Scientist: The target is a PPM-type phosphatase domain-containing protein from Cuniculiplasma.

Target sequence: MIFKNNFFTVQYSIDTDTGLIRNNNEDSARIESFTGHNKKEFLIAALADGVGGMSDGEIASRDSVNIFMETMLIEINSETFSSKSISSIEKCMLEANDYVLSRNKKKKSSEYMASTLSTFVLDEQNITFANSGDSELMLFDEKLRILSEVHREPFTGYLTSCIGVDNIPVIHAGSIKLHKNDILLLSSDGLTDMVSDELISNILSNRQKTTDQLISDLKEAAFNNGGRDNITIILCKIEDA

Starting binder: MSDAERAEALFDEEFRDDDGNLLPVTAEEIFRFFTDRGFKVLLILPRSDAIFVVAEKDGEPSLFRFER

Structure prediction before any mutation:
Amino acid sequence: MIFKNNFFTVQYSIDTDTGLIRNNNEDSARIESFTGHNKKEFLIAALADGVGGMSDGEIASRDSVNIFMETMLIEINSETFSSKSISSIEKCMLEANDYVLSRNKKKKSSEYMASTLSTFVLDEQNITFANSGDSELMLFDEKLRILSEVHREPFTGYLTSCIGVDNIPVIHAGSIKLHKNDILLLSSDGLTDMVSDELISNILSNRQKTTDQLISDLKEAAFNNGGRDNITIILCKIEDA
Amino acid sequence: MSDAERAEALFDEEFRDDDGNLLPVTAEEIFRFFTDRGFKVLLILPRSDAIFVVAEKDGEPSLFRFER
């Protein structure tokens, strides 16, 4: 897929896979381009990983992504979006949280659903991002670095924030400027739990490969290391307009 | 009683005083309490008004809310 604005041509791909062990895929993701205020082009991405491993996990992840995308579409039509992008993306994260939370108030504890949510919006040369949970947004230029906080206890692996449980989830949001040759990688923990940062960096350094080929290489690496969880990947290659 | 209902009652017995107030409890103590009883802990979220725990046992996840 190709996105263009006045500053960049962006090649992007998305893929999701149940993995080798799990029976169901409780991940959800979307990446789509929209025309907003003043005919500006925006690229919007969202990725969610369902918590709990139950049938309703895929409902929570899907609803988190869809409510975020719908709410963000309204926000990019505001002439003030660019000057308040961090507060706007936080608002959209909270709308998704409030939706899932309202669904849970009618459920028994055994029917509970929750999800992680990790998102970004490309506006001109900048991305604004937000995260609640253990999905990772990474930037590769000459080395790989994580842009968002990861809300997971490092030794036990339990989440320390997510969507749908509390009125005010922990959300980390920020904004950075992109440059030519940057690669954005947004993934569920099915990739990053299986594949080291060093191997991810080595794969992404193959600049001649397409976004689809890079995703295929990342998935293969995860499968070679066990493929224990659902794996969902959004990958963007930033090029000159 | 479900395993989740039984665990909730045992948590309240161990971590509440006679007046029903939640005693000081750490995330490590909560994690151990549930794992000792066969739960896999998926989320611990301590907040000012409550502690939220999501944990599963035998493929059955539950939300636990322990009000302060």

Colleague: Every structure and binding outcome here is computed, with nothing measured.

Scientist: What does Leu43Phe + Phe52Met do, in the binder's first and second strands?

Colleague: It is predicted to be deleterious. Leu43 originally rests against target residues Leu159 to Cys162 and Val165, and Phe52 against Val165 and Asp166. The mutant has no reliable pose. A ring may crowd the leucine's site, but either substitution could be responsible.

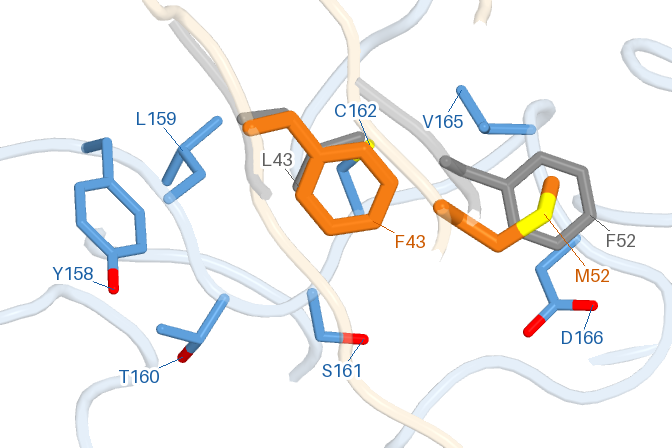
Leu43Phe + Phe52Met near target Leu159, Cys162 and Val165, with old side chains gray, new ones orange and target residues blue. Dashes in these pictures mark polar contacts in a single prediction; the discussion ignores those that don't recur across predictions.

Scientist: And Phe31Gln + Arg47Tyr, in the second helix and first strand?

Colleague: Predicted binding is weaker, and the placement is uncertain. The pair removes a ring lying against target Thr156 and Tyr158, and the positive charge pairing with target Asp166. Either loss could matter.

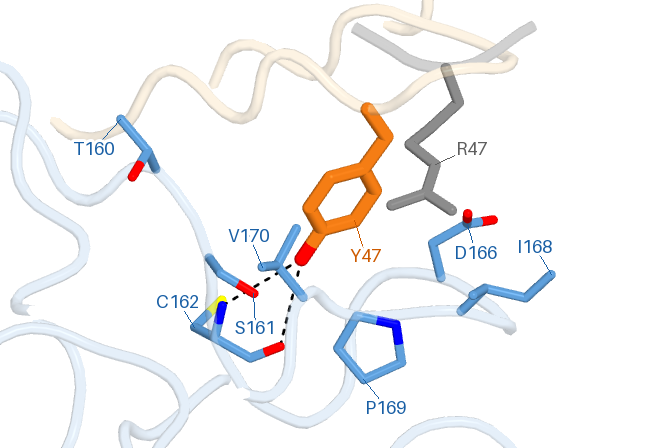
Arg47Tyr near target Asp166, Ile168 and Val170.

Scientist: How does Val41Glu fare in the first strand?

Colleague: It is far inferior by the score, with no dependable pose. Valine packs against target Tyr158, and a carboxylate is probably a poor partner for that aromatic surface.

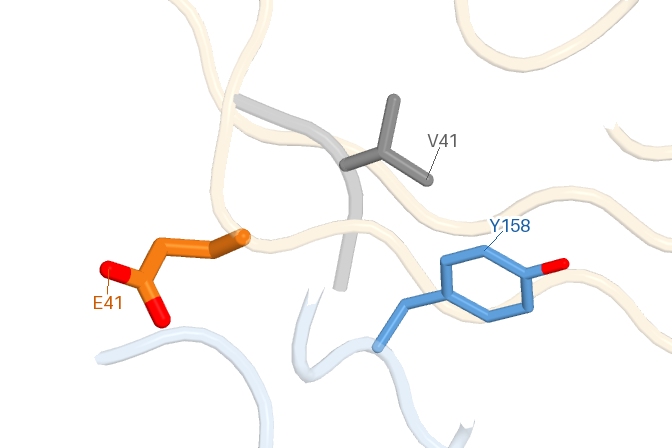
Val41Glu, laid onto the earlier design's pose, beside target Tyr158.

Scientist: What about Leu63Phe in the third strand?

Colleague: It is predicted to be beneficial and becomes the running best. Like leucine, the ring touches target Tyr112 and Val165, but it also reaches Met113 and Ala114. That broader packing may outweigh losing a backbone hydrogen bond to target Ser109.

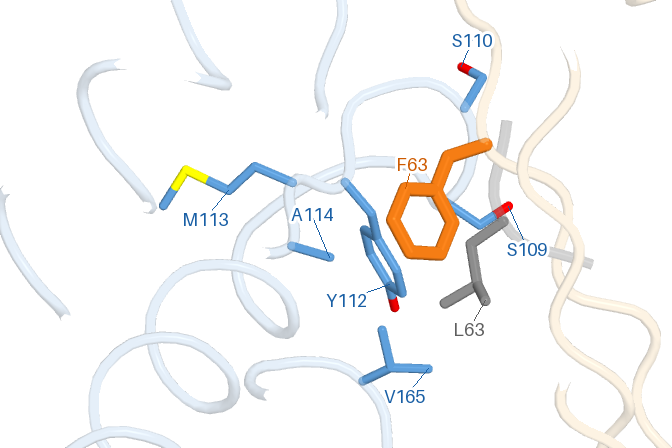
Leu63Phe near target Tyr112, Met113, Ala114 and Val165.

Scientist: What happens with Phe52Tyr?

Colleague: It is predicted to be neutral and is not kept. Either ring sits against target Val165, and the added hydroxyl finds no hydrogen bond partner on the target. Binder Leu45 picks up target Thr160, while Phe63 loses target Met113 and Ala114.

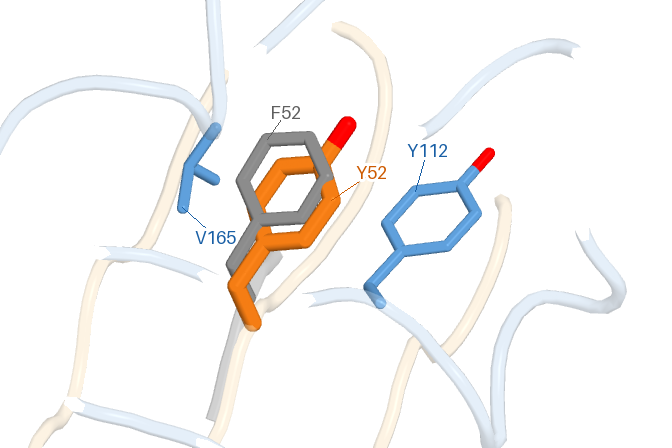
Phe52Tyr near target Tyr112 and Val165.

Scientist: And Leu45Ser + Phe52Tyr, on neighboring strands?

Colleague: Predicted binding is much stronger, making this the running best. Leu45 only packs against target Val165, whereas serine hydrogen bonds to Asp166 and the Thr160 backbone. Binder Tyr52 now hydrogen bonds to target Asn167, including its backbone, and binder Asp49 bonds to Asn167 too. Since tyrosine alone is neutral, serine seems necessary for the gain, perhaps by letting these polar groups settle together.

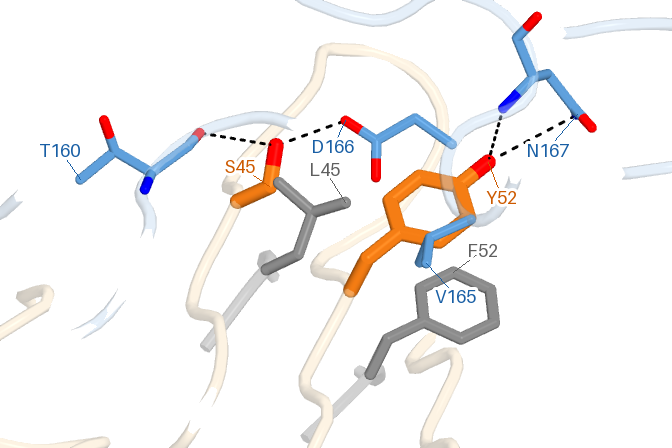
Leu45Ser + Phe52Tyr with target Thr160, Val165, Asp166 and Asn167.

Scientist: What comes of Leu42Phe + Ile44Tyr in the first strand?

Colleague: The pair is far inferior by the score and cannot be placed with confidence. Both original residues form backbone hydrogen bonds with target Leu159, while Leu42 touches target Val51 and Gly53, and Ile44 touches Tyr158. One or both rings may obstruct that close approach.

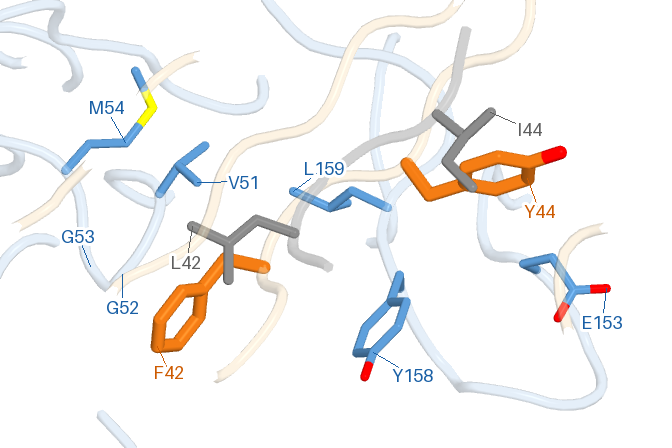
Leu42Phe + Ile44Tyr near target Val51, Gly53, Tyr158 and Leu159.

Scientist: How about Val41Ile + Leu43Ser, along the same strand?

Colleague: Predicted binding is much weaker, without a trustworthy pose. Isoleucine adds bulk beside target Tyr158, and serine removes most of the side chain that meets target Leu159, Ser161 and Cys162. The latter is the bigger chemical change, though the pair cannot separate their effects.

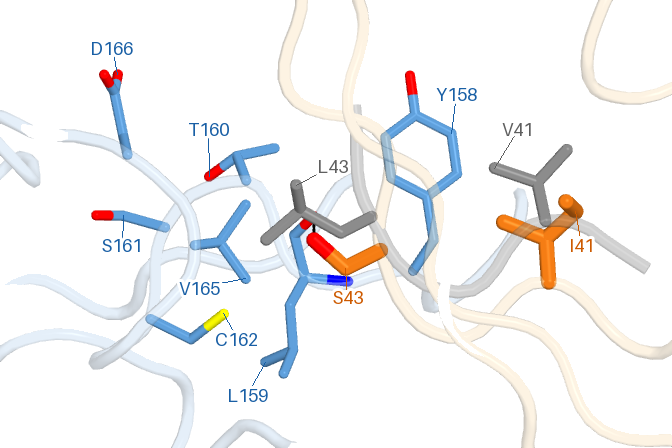
Val41Ile + Leu43Ser near target Tyr158, Leu159, Ser161 and Cys162.

Scientist: And Leu43Asn by itself?

Colleague: It is predicted to be strongly deleterious, again leaving the pose unresolved. Asparagine is close to leucine in size but polar, which suggests that the site by target Leu159 and Cys162 needs a hydrophobic occupant.

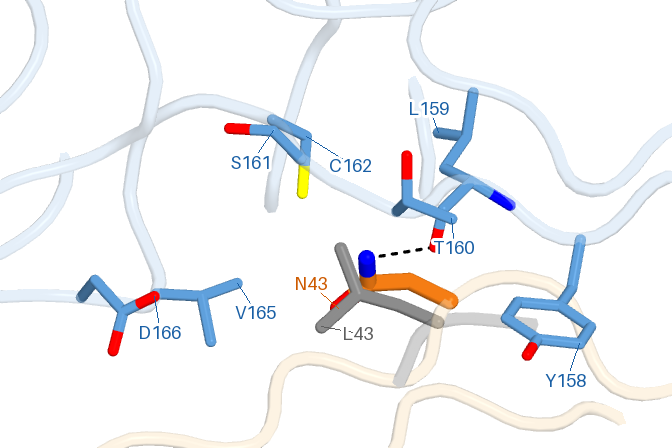
Leu43Asn near target Leu159, Ser161, Cys162 and Val165.

Scientist: What does Leu42Met + Phe63Ala give?

Colleague: It is superior by the score and becomes the running best. Met42 keeps the backbone bond to target Leu159 and the contact with Gly53, but leaves Val51. Ala63 retains target Tyr112 and a backbone hydrogen bond to Ser109, giving up Met54 and Val165. Meanwhile, binder Leu43 gains target Thr160 and Val165, and binder Pro61 gains Ser110. The sheet may seat better, though neither substitution can take sole credit.

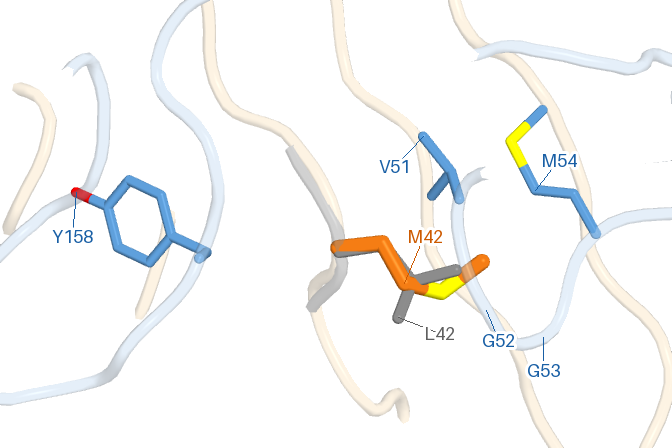
Leu42Met near target Val51, Gly52, Gly53 and Met54.

Scientist: What about Tyr52Lys + Pro61Ala, in the second and third strands?

Colleague: Predicted binding is far weaker. Lysine bonds to the backbone of target Val165 but loses tyrosine's bonds to Asn167. Alanine keeps target Met54 but loses proline's contacts with Gly53 and Ser110. Binder Ser45 also lets go of target Thr160, so the disruption seems to spread.

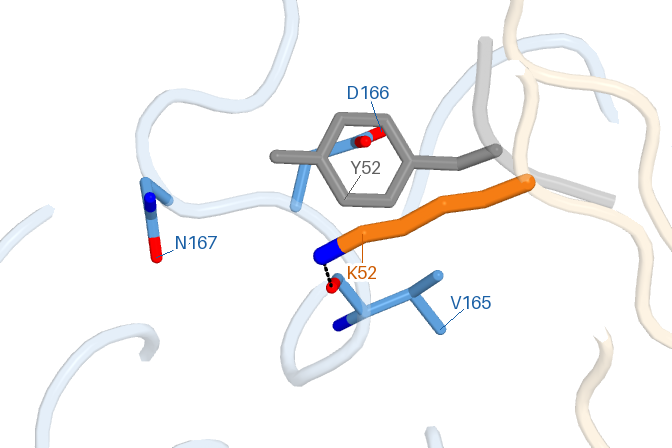
Tyr52Lys beside target Val165, Asp166 and Asn167.

Scientist: And Ser45Val + Arg47Ala in the first strand?

Colleague: This mutant is far inferior by the score, and the binder shifts. Valine touches target Val165 but has no hydroxyl for Thr160 and Asp166. Alanine touches target Asp166, losing arginine's bond to the Ile168 backbone and its packing on Val170. Nonpolar contacts seem a poor exchange for those hydrogen bonds.

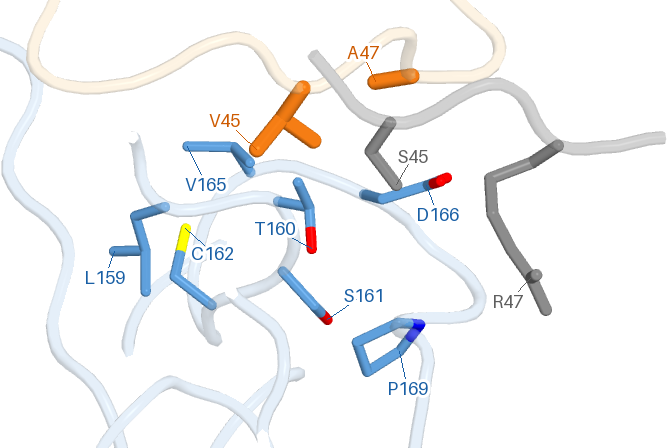
Ser45Val + Arg47Ala near target Thr160, Val165 and Asp166.

Scientist: What does Tyr52Phe do in this background?

Colleague: It is predicted to be strongly deleterious. The ring packs against target Tyr112 and Val165, but the Asn167 bonds vanish, as does binder Ser45's bond to target Thr160. A regained salt bridge from binder Arg47 to target Asp166 does not compensate. The hydroxyl that makes no difference alongside Leu45 matters here, suggesting that Ser45 and Tyr52 cooperate.

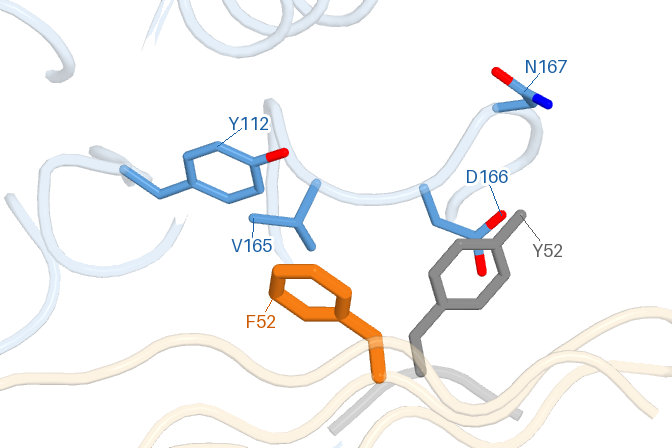
Tyr52Phe near target Tyr112, Val165, Asp166 and Asn167.

Scientist: How does Phe31Leu + Glu60Arg fare, in the second helix and third strand?

Colleague: Predicted binding is much weaker. Leucine still meets target Thr156 and Tyr158. Arginine only grazes target Ser110, where glutamate packs, and binder Pro61 loses target Gly53 and Ser110. The lost ring or the reversed charge could contribute, but these modest contact changes do not readily explain so large a drop.

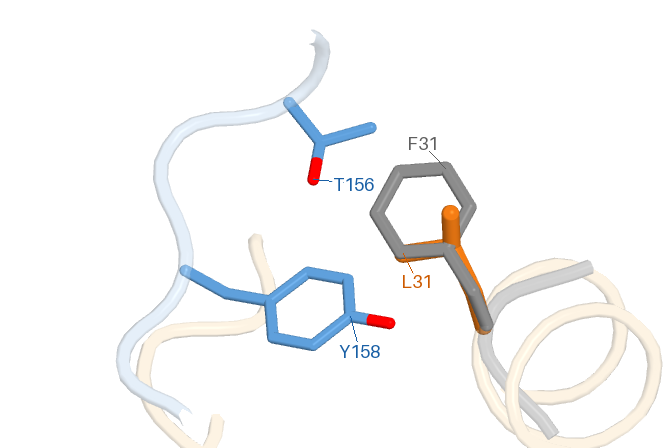
Phe31Leu beside target Thr156 and Tyr158.

Scientist: And Ala27Pro + Ser45Lys, in the second helix and first strand?

Colleague: The pair is predicted to be highly deleterious, and no convincing pose emerges. Ala27 only brushes target Tyr158, but proline could distort the binder's helix. Lysine may be too long for serine's place between target Thr160 and Asp166.

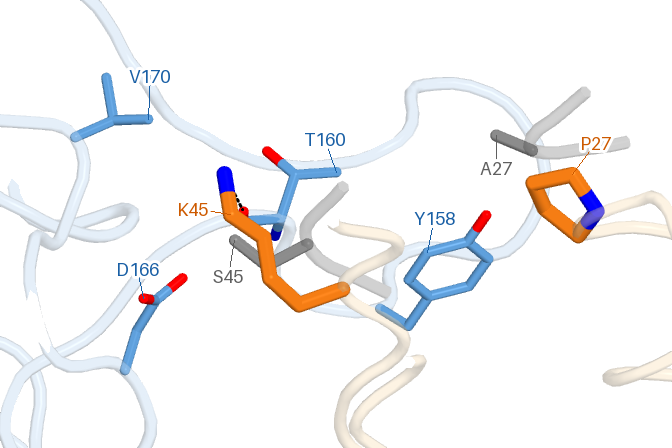
Ala27Pro + Ser45Lys near target Tyr158, Thr160 and Asp166.

Scientist: What about Arg47Trp + Ala63Ser?

Colleague: It is far inferior by the score. Tryptophan keeps target Val170 but loses the bond to the Ile168 backbone. Serine bonds to the backbone of target Ser109 but loses alanine's packing on Tyr112. Binder Leu43 also slips from target Thr160 and Ser161, so either change may unsettle the sheet.

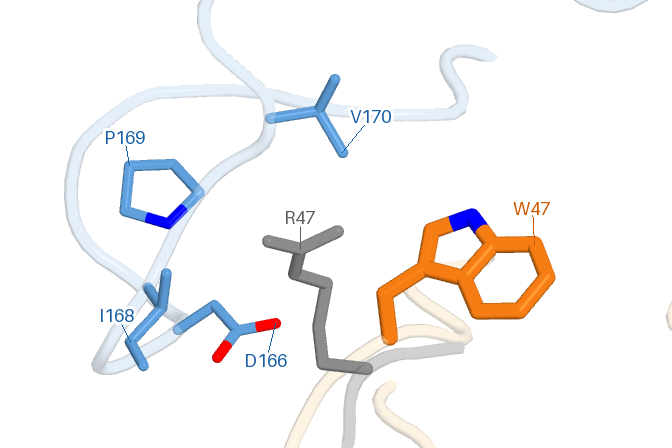
Arg47Trp near target Asp166, Ile168, Pro169 and Val170.

Scientist: Which design is best overall?

Colleague: The one carrying Leu42Met + Leu45Ser + Phe52Tyr + Leu63Ala. Its predicted binding is much stronger than the starting binder's, and its interface is modelled with confidence.

Final binder: MSDAERAEALFDEEFRDDDGNLLPVTAEEIFRFFTDRGFKVMLISPRSDAIYVVAEKDGEPSAFRFER

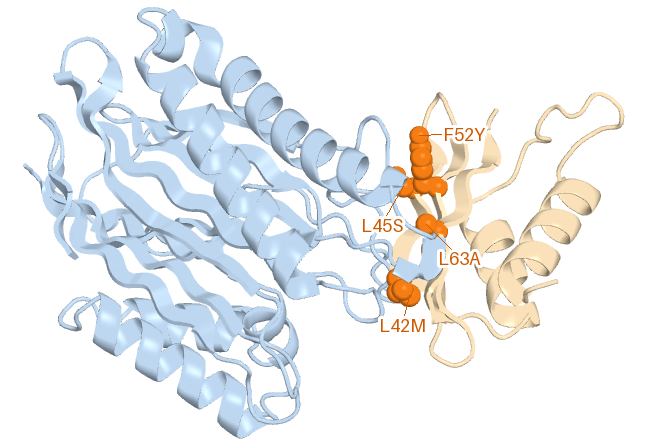
The whole final complex, with the target pale blue, the binder pale orange and side chains that differ from the start as orange spheres.

Scientist: So what does this target want from a binder?

Colleague: The predictions favor a strand whose backbone pairs with target Leu159 through binder positions 42 and 44. Around it they favor hydrophobic side chains: leucine at 43 against target Leu159 to Cys162 and Val165, and Val41, Ile44 and Phe31 around target Tyr158.

They also favor precise hydrogen bonding, with a small hydroxyl-bearing serine at 45 for target Thr160 and Asp166, tyrosine at 52 for Asn167, and arginine at 47 for the Ile168 backbone. Binder Pro61 and Ala63 support the edge by target Ser109 to Tyr112, although the best size at 63 may depend on other residues.

The clearest things to avoid are a negative charge at 41, a polar side chain at 43, and losing the hydroxyl at 52 once Ser45 is present. Rings at 42, 43, 44 or 47 and proline at 27 also look unfavorable in the predictions, but that evidence comes only from paired substitutions.